The target is a TipAS antibiotic-recognition domain-containing protein from Bacteria candidate phyla.

Target sequence: MSAVKYKQYFQMMIEQNKVLFAEFAKAHEQYQADPSKHEQEFNQLGSQVTEEVRNWDRRLCSAMGRGQFSQYSQNLSEKFWGEIRKLFPLIDQVGVIKK

Starting nanobody, numbered sequentially rather than by an antibody scheme: EVQLVESGGGLVQPGGSLRLSCAASGRISRIMEMAWYRQAPGKGRELVAGITRSGIIDYADSVKGRFTISRDNAKNTLYLQMNSLRPEDTAVYYCAALVFYTGSSSSSSPGLSFYWGQGTLVTVSS

Predicted starting complex, target first:
Amino acid sequence: MSAVKYKQYFQMMIEQNKVLFAEFAKAHEQYQADPSKHEQEFNQLGSQVTEEVRNWDRRLCSAMGRGQFSQYSQNLSEKFWGEIRKLFPLIDQVGVIKK
Amino acid sequence: EVQLVESGGGLVQPGGSLRLSCAASGRISRIMEMAWYRQAPGKGRELVAGITRSGIIDYADSVKGRFTISRDNAKNTLYLQMNSLRPEDTAVYYCAALVFYTGSSSSSSPGLSFYWGQGTLVTVSS
Repeated sequence: MSAVKYKQYFQMMIEQNKVLFAEFAKAHEQYQADPSKHEQEFNQLGSQVTEEVRNWDRRLCSAMGRGQFSQYSQNLSEKFWGEIRKLFPLIDQVGVIKK
Repeated sequence: EVQLVESGGGLVQPGGSLRLSCAASGRISRIMEMAWYRQAPGKGRELVAGITRSGIIDYADSVKGRFTISRDNAKNTLYLQMNSLRPEDTAVYYCAALVFYTGSSSSSSPGLSFYWGQGTLVTVSS
């Protein structure tokens, strides 16, 4: 299978959570355009998205590696999160307090 | 609801060029990501190149420097310029899109879903 496993898991995660990710895509775009107005919804949906991504990251690493802390698992996790960050560039701002 | 139609495949000699197109139509509020995948005989489907709504481009290592992905947002059309083609590039090339749509208050929820084309065959042979 040439489909890289982390990308396969990324696609499955989206397909199994279509409404959540659609709602977050909308909130993400609104937050990008006007952060102060949309911060609460962005953080609320973003926390749900982040938890789902963490769950799928754990599933991916468990399925592909013998240990969560191996170099192989860390590279895989980084690539998986890379897919999320390409789709949602502001994901790392979820839950960050700003003034 | 969403249809992706690939074109531009064909037979070409090693070192040659082809340009693939993928037209997206149907119920589309916006496209979050488009990509080209390929599947050689007896192998799995692999990413060739992708482009996100924000403009982030990703290429498989095997095609960097030879292939160029681009997109016409007004026409919802994705392109793949393939140069310096090699026999190992022989495959069925598939267009994929991650599409966002909004539901109405009386019909469906908003959705984010992957869609695939039927593929176009590229053969690189002397």

Every structure and outcome here is computed, and no binding has been measured.

What happens when the starting nanobody takes the substitutions E33→Y/R53→S?

Prediction: The design is strongly disfavored by the calculation, and the start remains the running best. Binder E33, in CDR1, originally lies near the like-charged target E83, while binder R53, in CDR2, forms a salt bridge with target E29. The variant cannot be placed reliably on the target, so the lost bridge and the bulky tyrosine are both possible causes.

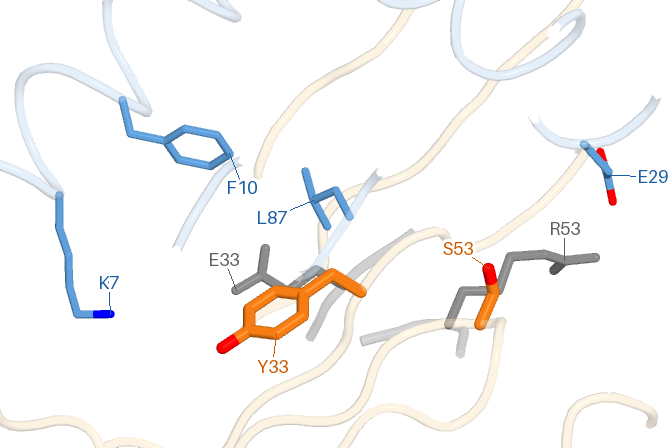
E33→Y/R53→S is shown with target K7, F10, E29 and L87, with old side chains gray, new ones orange and target residues blue. The close-ups each come from a single predicted structure, whose polar contacts are dashed; a bond that most other predictions lack is treated as absent in the text.

How does S113→Q in the binder's CDR3 fare?

Prediction: It is expected to be a weaker binder than the running best. The serine rests against target K18 and hydrogen-bonds to it, whereas glutamine only grazes that lysine. Binder F100 gains contact with target A25, but the short hydroxyl side chain seems the better fit at binder position 113.

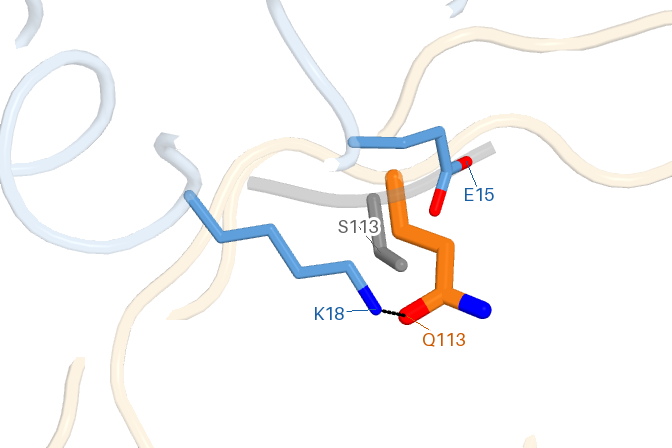
S113→Q is shown beside target E15 and K18.

What about pairing T52→L/L112→F in the binder?

Prediction: The calculation disfavors the pair by a wide margin. In the running best, binder T52 in CDR2 leans on target K86, and binder L112 in CDR3 nestles among target I14, F21 and A22. Both replacements are hydrophobic but larger, so crowding is plausible, though no dependable complex emerges to show where.

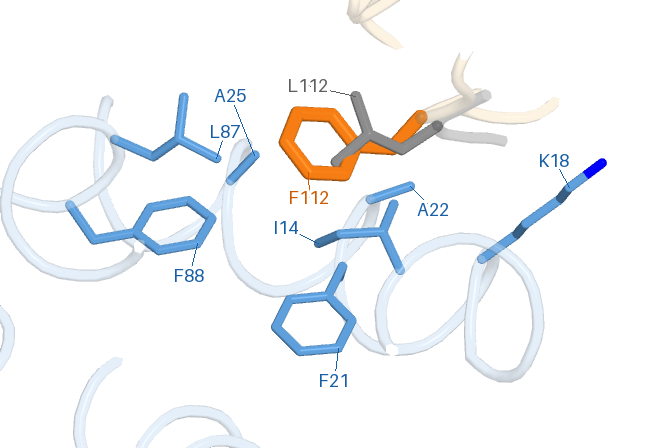
L112→F is shown among target I14, K18, F21, A22, A25, L87 and F88.

What does binder T52→F do on its own?

Prediction: It is favored by the calculation and becomes the running best. Phenylalanine keeps the contact with target K86 and extends to target L87, probably covering the lysine's hydrocarbon stem and the leucine better than threonine can. Elsewhere, target K7 gains a salt bridge with binder E33 and loses contact with binder framework residue L47.

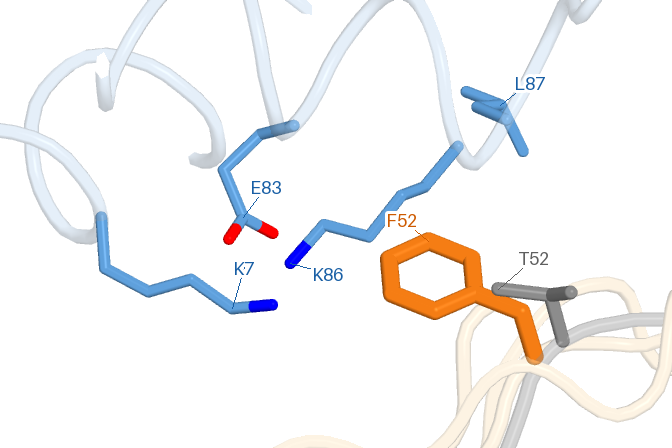
T52→F is shown with target K7, E83, K86 and L87.

With F52 carried forward, what follows from binder F114→Q?

Prediction: A weaker binder is expected. This CDR3 phenylalanine lies across target F10, Q11, I14 and E15, with a backbone hydrogen bond to E15. Glutamine merely brushes target Q11, and binder S113 no longer rests against target K18. A flexible amide appears to be a poor stand-in for a broad ring on this helical surface.

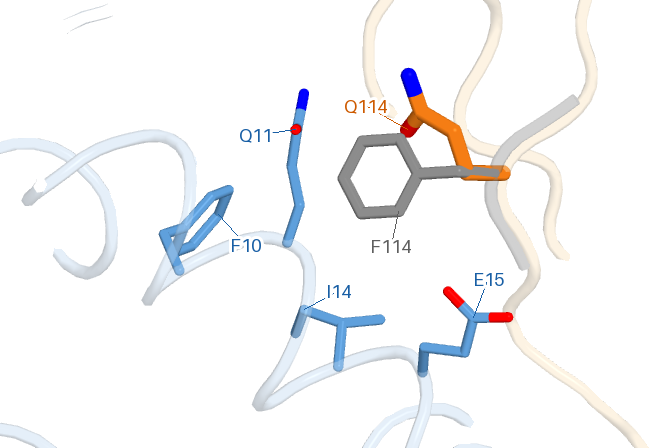
F114→Q is shown against target F10, Q11, I14 and E15.

And F114→D at the same binder position?

Prediction: This design is expected to be a much weaker binder than the running best. The ring that covers target F10, Q11, I14 and E15 is gone, and the nanobody's placement becomes uncertain. Aspartate probably adds a further problem by bringing negative charge toward target E15.

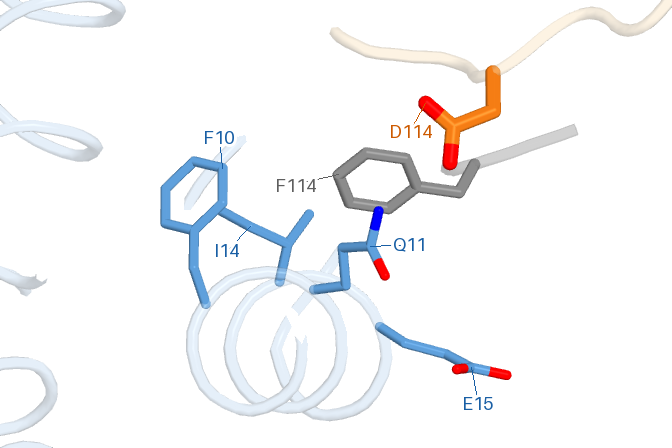
F114→D is shown with target F10, Q11, I14 and E15.

How does the binder respond to E33→G/L112→Q?

Prediction: The design is heavily disfavored, with no trustworthy model of the complex. Glycine removes the acid near target E83, but that acid also bridges to target K7. Glutamine puts a polar group where leucine meets the nonpolar target I14, F21 and A22. Either substitution could be responsible.

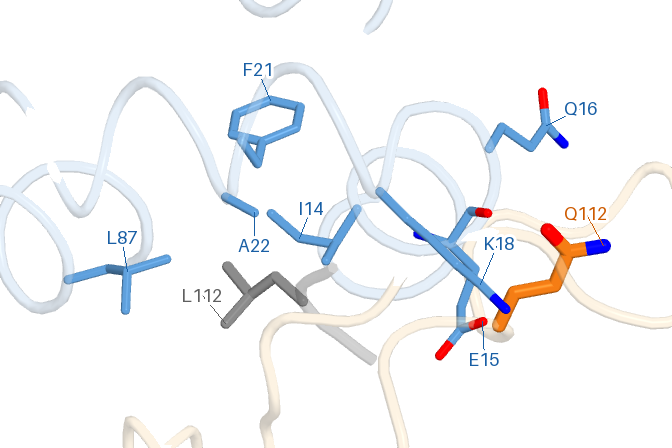
L112→Q is overlaid on the earlier design's pose, with target I14, E15, Q16, K18, F21, A22 and L87.

What is the effect of I56→L in the binder's CDR2?

Prediction: The calculation disfavors it. Isoleucine sits against target K86, while leucine hardly reaches it. The two are equal in size and similarly hydrophobic, which suggests that branching close to the backbone is what positions this side chain against the lysine.

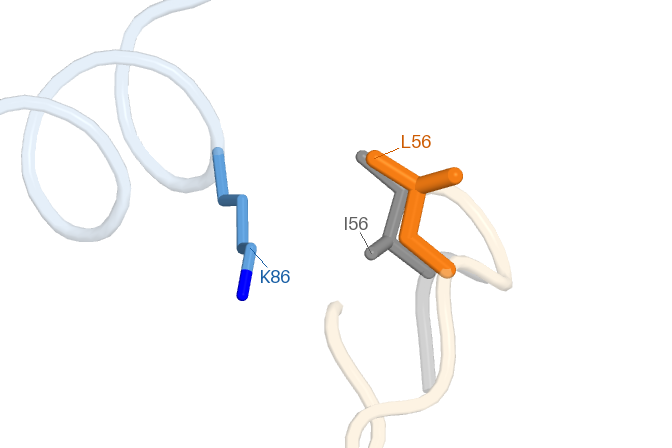
I56→L is shown next to target K86.

Where does L112→W leave the binder?

Prediction: It is expected to bind far more weakly than the running best. Leucine fits against target I14, F21 and A22, and its backbone hydrogen-bonds to that of target K18. With tryptophan, no convincing bound arrangement is found. The double ring may be too large for the site, however well its hydrophobicity suits it.

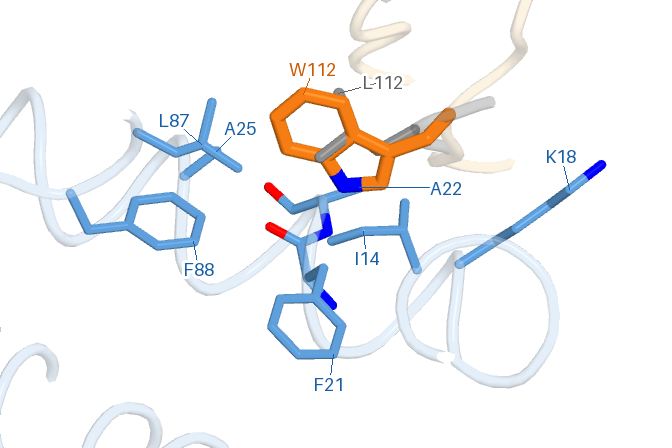
L112→W is shown among target I14, K18, F21, A22, A25, L87 and F88.

What comes of the binder substitutions M32→L/S109→P?

Prediction: A stronger binder is expected, and both substitutions enter the running best. In CDR1, leucine keeps methionine's contact with target L87. In CDR3, proline gives up serine's contact with target V19, and binder F100 trades target A22 for K26. These contacts do not clearly explain the gain. Less flexibility in the side chain or the loop might help, but neither substitution is tested alone.

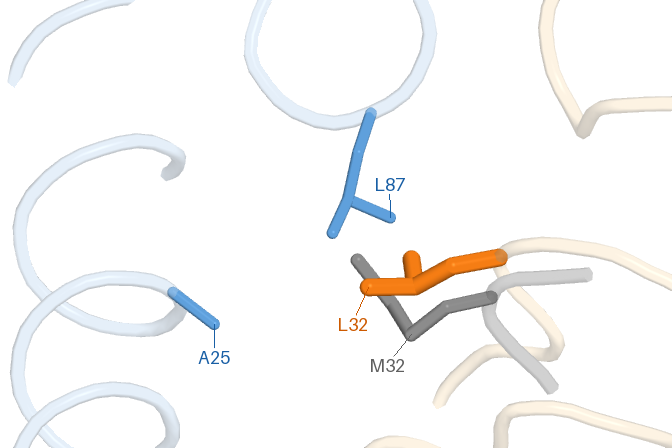
M32→L is shown with target A25 and L87.

How does S29→F in the binder's CDR1 compare?

Prediction: The calculation is essentially indifferent, so the running best stands. Neither serine nor phenylalanine makes a lasting target contact here. Binder F100 moves from target K26 back to A22, and target K18 gains a backbone hydrogen bond with binder L112 while losing its hydrogen bond with binder S113.

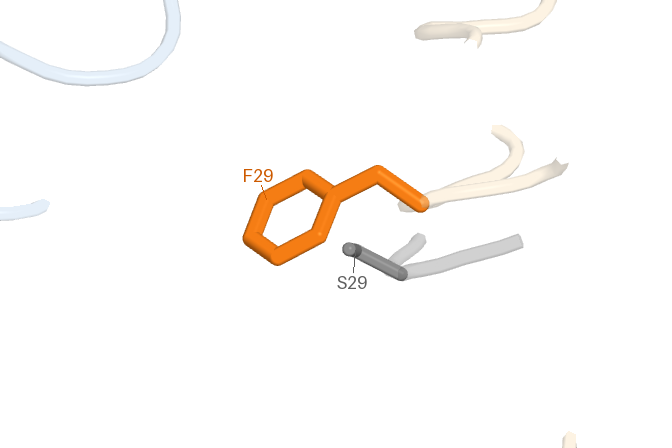
S29→F is shown with no target residue near enough to draw.

What if the binder takes S29→F/F100→I/S106→P together?

Prediction: The combination is favored and becomes the running best. Binder F29 now reaches target K26, which binder I100 also contacts, though without the old ring's contact with target A25. Binder position 106 has no steady partner before or after, so proline may act on loop shape. Binder R53 bridges to target E29, binder P109 meets target V19, and binder L112 gains the backbone bond to target K18. Meanwhile, binder E33 parts from target K7 and E83, and binder S113 loses its hydrogen bond to target K18. The gain cannot be assigned to any one substitution.

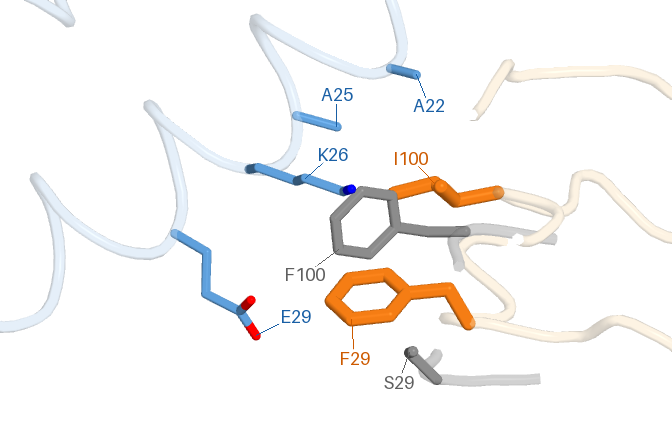
S29→F/F100→I is shown with target A22, A25, K26 and E29.

On that background, what does binder L32→V do?

Prediction: The design is expected to be a weaker binder. Leucine lies against target L87, which the shorter valine scarcely reaches. Binder F52 also loses contact with that leucine, and the salt bridge from binder D58 to target K86 disappears. Reach at this position seems to support the neighboring contacts as well.

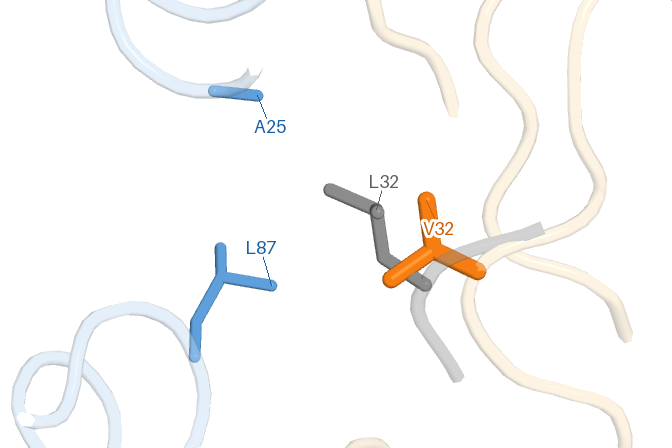
L32→V is shown beside target A25 and L87.

How does I100→F/L112→F/F114→L play out in the binder's CDR3?

Prediction: It is strongly disfavored, and the nanobody shifts on the target. Binder F100 spreads from target K26 to A25 and E29, and binder F112 extends its side-chain contacts to target K18, A25 and F88. Binder L114, however, keeps only target Q11. Binder F29 and P109 lose target K26 and V19, respectively, and binder S113 loses a hydrogen bond to target E15. The added bulk may come at the expense of the overall fit.

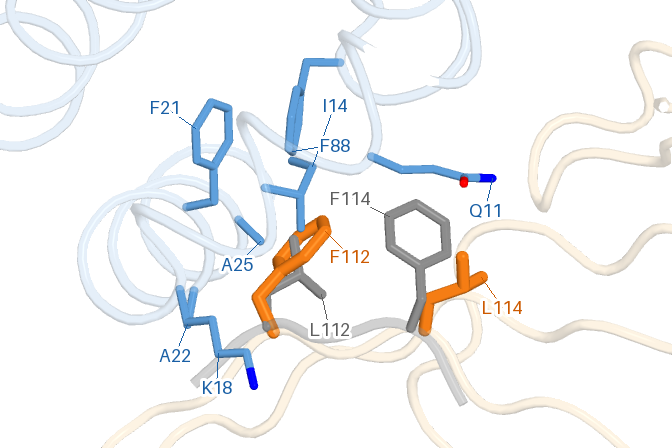
L112→F/F114→L is shown with target Q11, I14, K18, F21, A22, A25 and F88.

What results from F29→D/F52→W/L98→I in the binder?

Prediction: Binding is expected to be about the same, and the running best is retained. Aspartate drops the contact with target K26. Binder W52 keeps target K86 and L87, binder I98 in CDR3 keeps target L87, and both now reach target F10. Gains and losses may cancel, or each substitution may matter little.

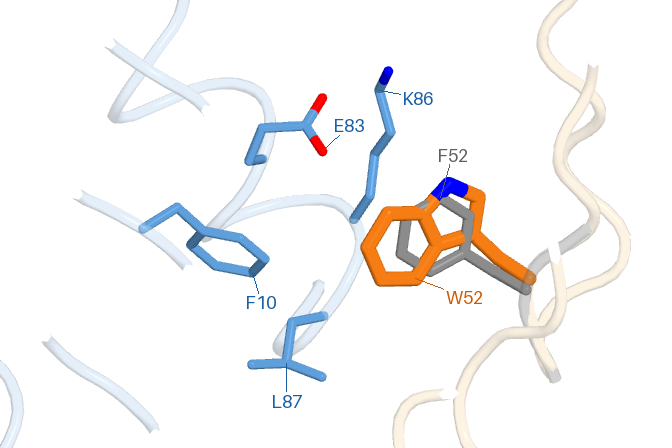
F52→W is shown with target F10, E83, K86 and L87.

How does a binder carrying F52→N/P110→I/L112→D fare?

Prediction: The calculation sharply disfavors it and gives no reliable placement. Binder P110 only skims target V19, A22 and K26 in the running best, whereas binder F52 covers target K86 and L87, and binder L112 covers target I14, F21 and A22. Making both of those hydrophobic residues polar is a likely cause, although the effects are not separated.

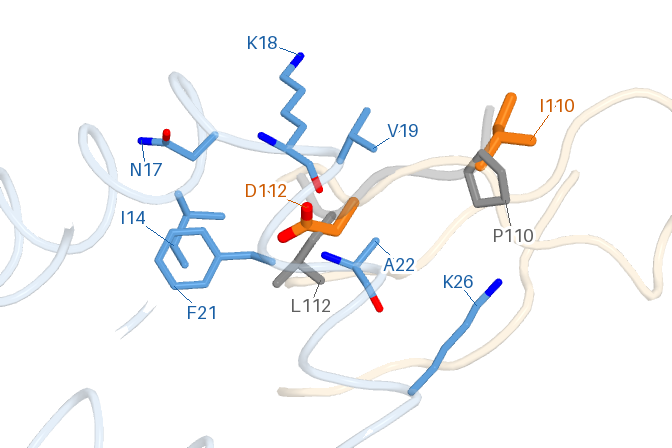
P110→I/L112→D is overlaid on the earlier design's pose, with target I14, N17, K18, V19, F21, A22 and K26.

What about the binder combination F29→Y/L112→D/F114→N?

Prediction: A much weaker binder is expected, and its position on the target is unresolved. Tyrosine preserves a ring where phenylalanine meets target K26. The other substitutions remove the CDR3 side chains that share target I14, which probably strips away much of the hydrophobic contact along that helix.

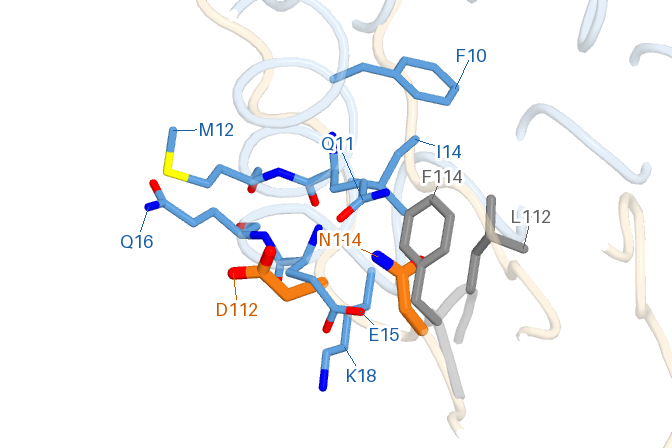
L112→D/F114→N is overlaid on the earlier design's pose, with target F10, Q11, M12, I14, E15, Q16 and K18.

What does binder L112→F do by itself?

Prediction: It is disfavored by a large margin. The ring keeps leucine's contacts with target I14, F21 and A22 and the backbone bond to target K18, and it also presses against target K18 and F88. Yet binder P109 loses target V19, and binder E33 again approaches the like-charged target E83. The contacts do not fully explain so large a drop, but the ring may disturb how the loop seats.

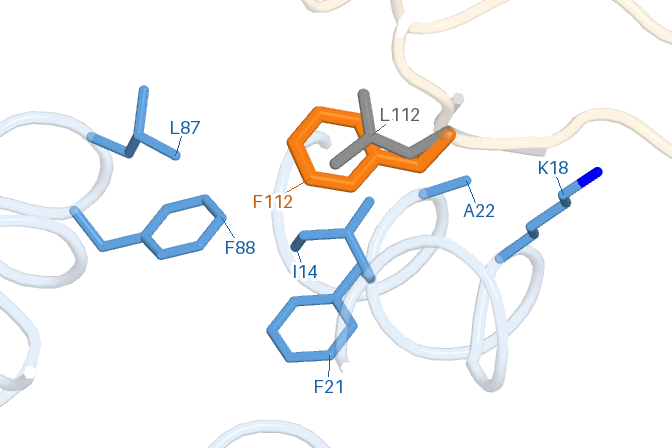
L112→F is shown among target I14, K18, F21, A22, L87 and F88.

And what does binder L112→D do by itself?

Prediction: This design is expected to bind far more weakly than the running best, and no credible complex is obtained. Aspartate replaces the leucine facing target I14, F21 and A22. Burying a charge against those nonpolar side chains would mean shedding water with little in return, a likely reason for the result.

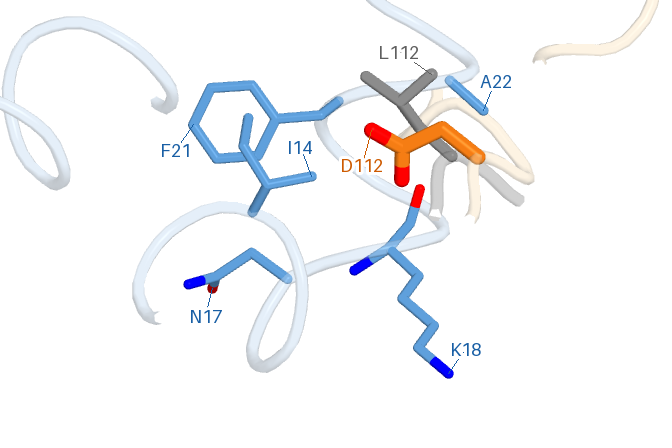
L112→D is overlaid on the earlier design's pose, with target I14, N17, K18, F21 and A22.

Which design comes out best overall?

The nanobody carrying S29→F/M32→L/T52→F/F100→I/S106→P/S109→P is expected to be a much stronger binder than the start, and its interface is predicted with confidence.

Final sequence: EVQLVESGGGLVQPGGSLRLSCAASGRIFRILEMAWYRQAPGKGRELVAGIFRSGIIDYADSVKGRFTISRDNAKNTLYLQMNSLRPEDTAVYYCAALVIYTGSSPSSPPGLSFYWGQGTLVTVSS

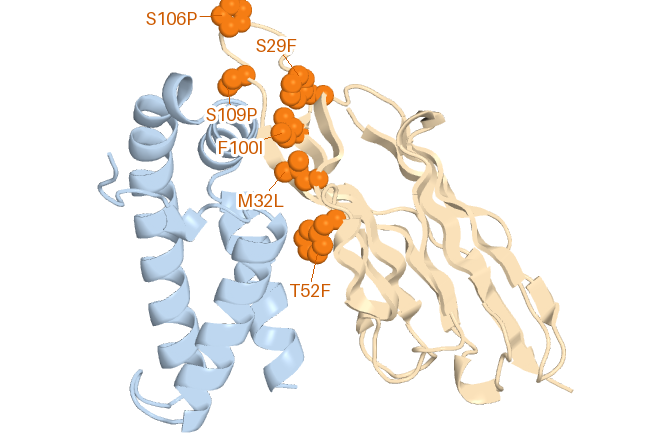
The final complex is shown with the target pale blue, the binder pale orange and the side chains that differ from the start as orange spheres.

What does this target want from a binder?

The predictions favor hydrophobic side chains of well-matched size on the target's helices. Binder position 112 is best left as leucine against target I14, F21 and A22, since phenylalanine, tryptophan and aspartate are each strongly disfavored. Binder position 114 prefers phenylalanine across target F10, Q11, I14 and E15, and between the two, serine is preferred to glutamine beside target K18.

Around target K86 and L87, the calculation favors an aromatic ring at binder position 52, leucine over valine at 32 and isoleucine over leucine at 56, with binder L98 also contacting target L87. In the best design, binder F29 and I100 meet target K26, and CDR3 has prolines at 106 and 109, though these are favored only in combinations. Salt bridges join binder R30 and R53 to target E29 and binder D58 to target K86, but their separate worth is untested.

The predictions argue against polar or charged replacements at binder positions 112 and 114, extra bulk at 112 and lost reach at 32. They also caution against choosing a side chain simply because it touches more of the target.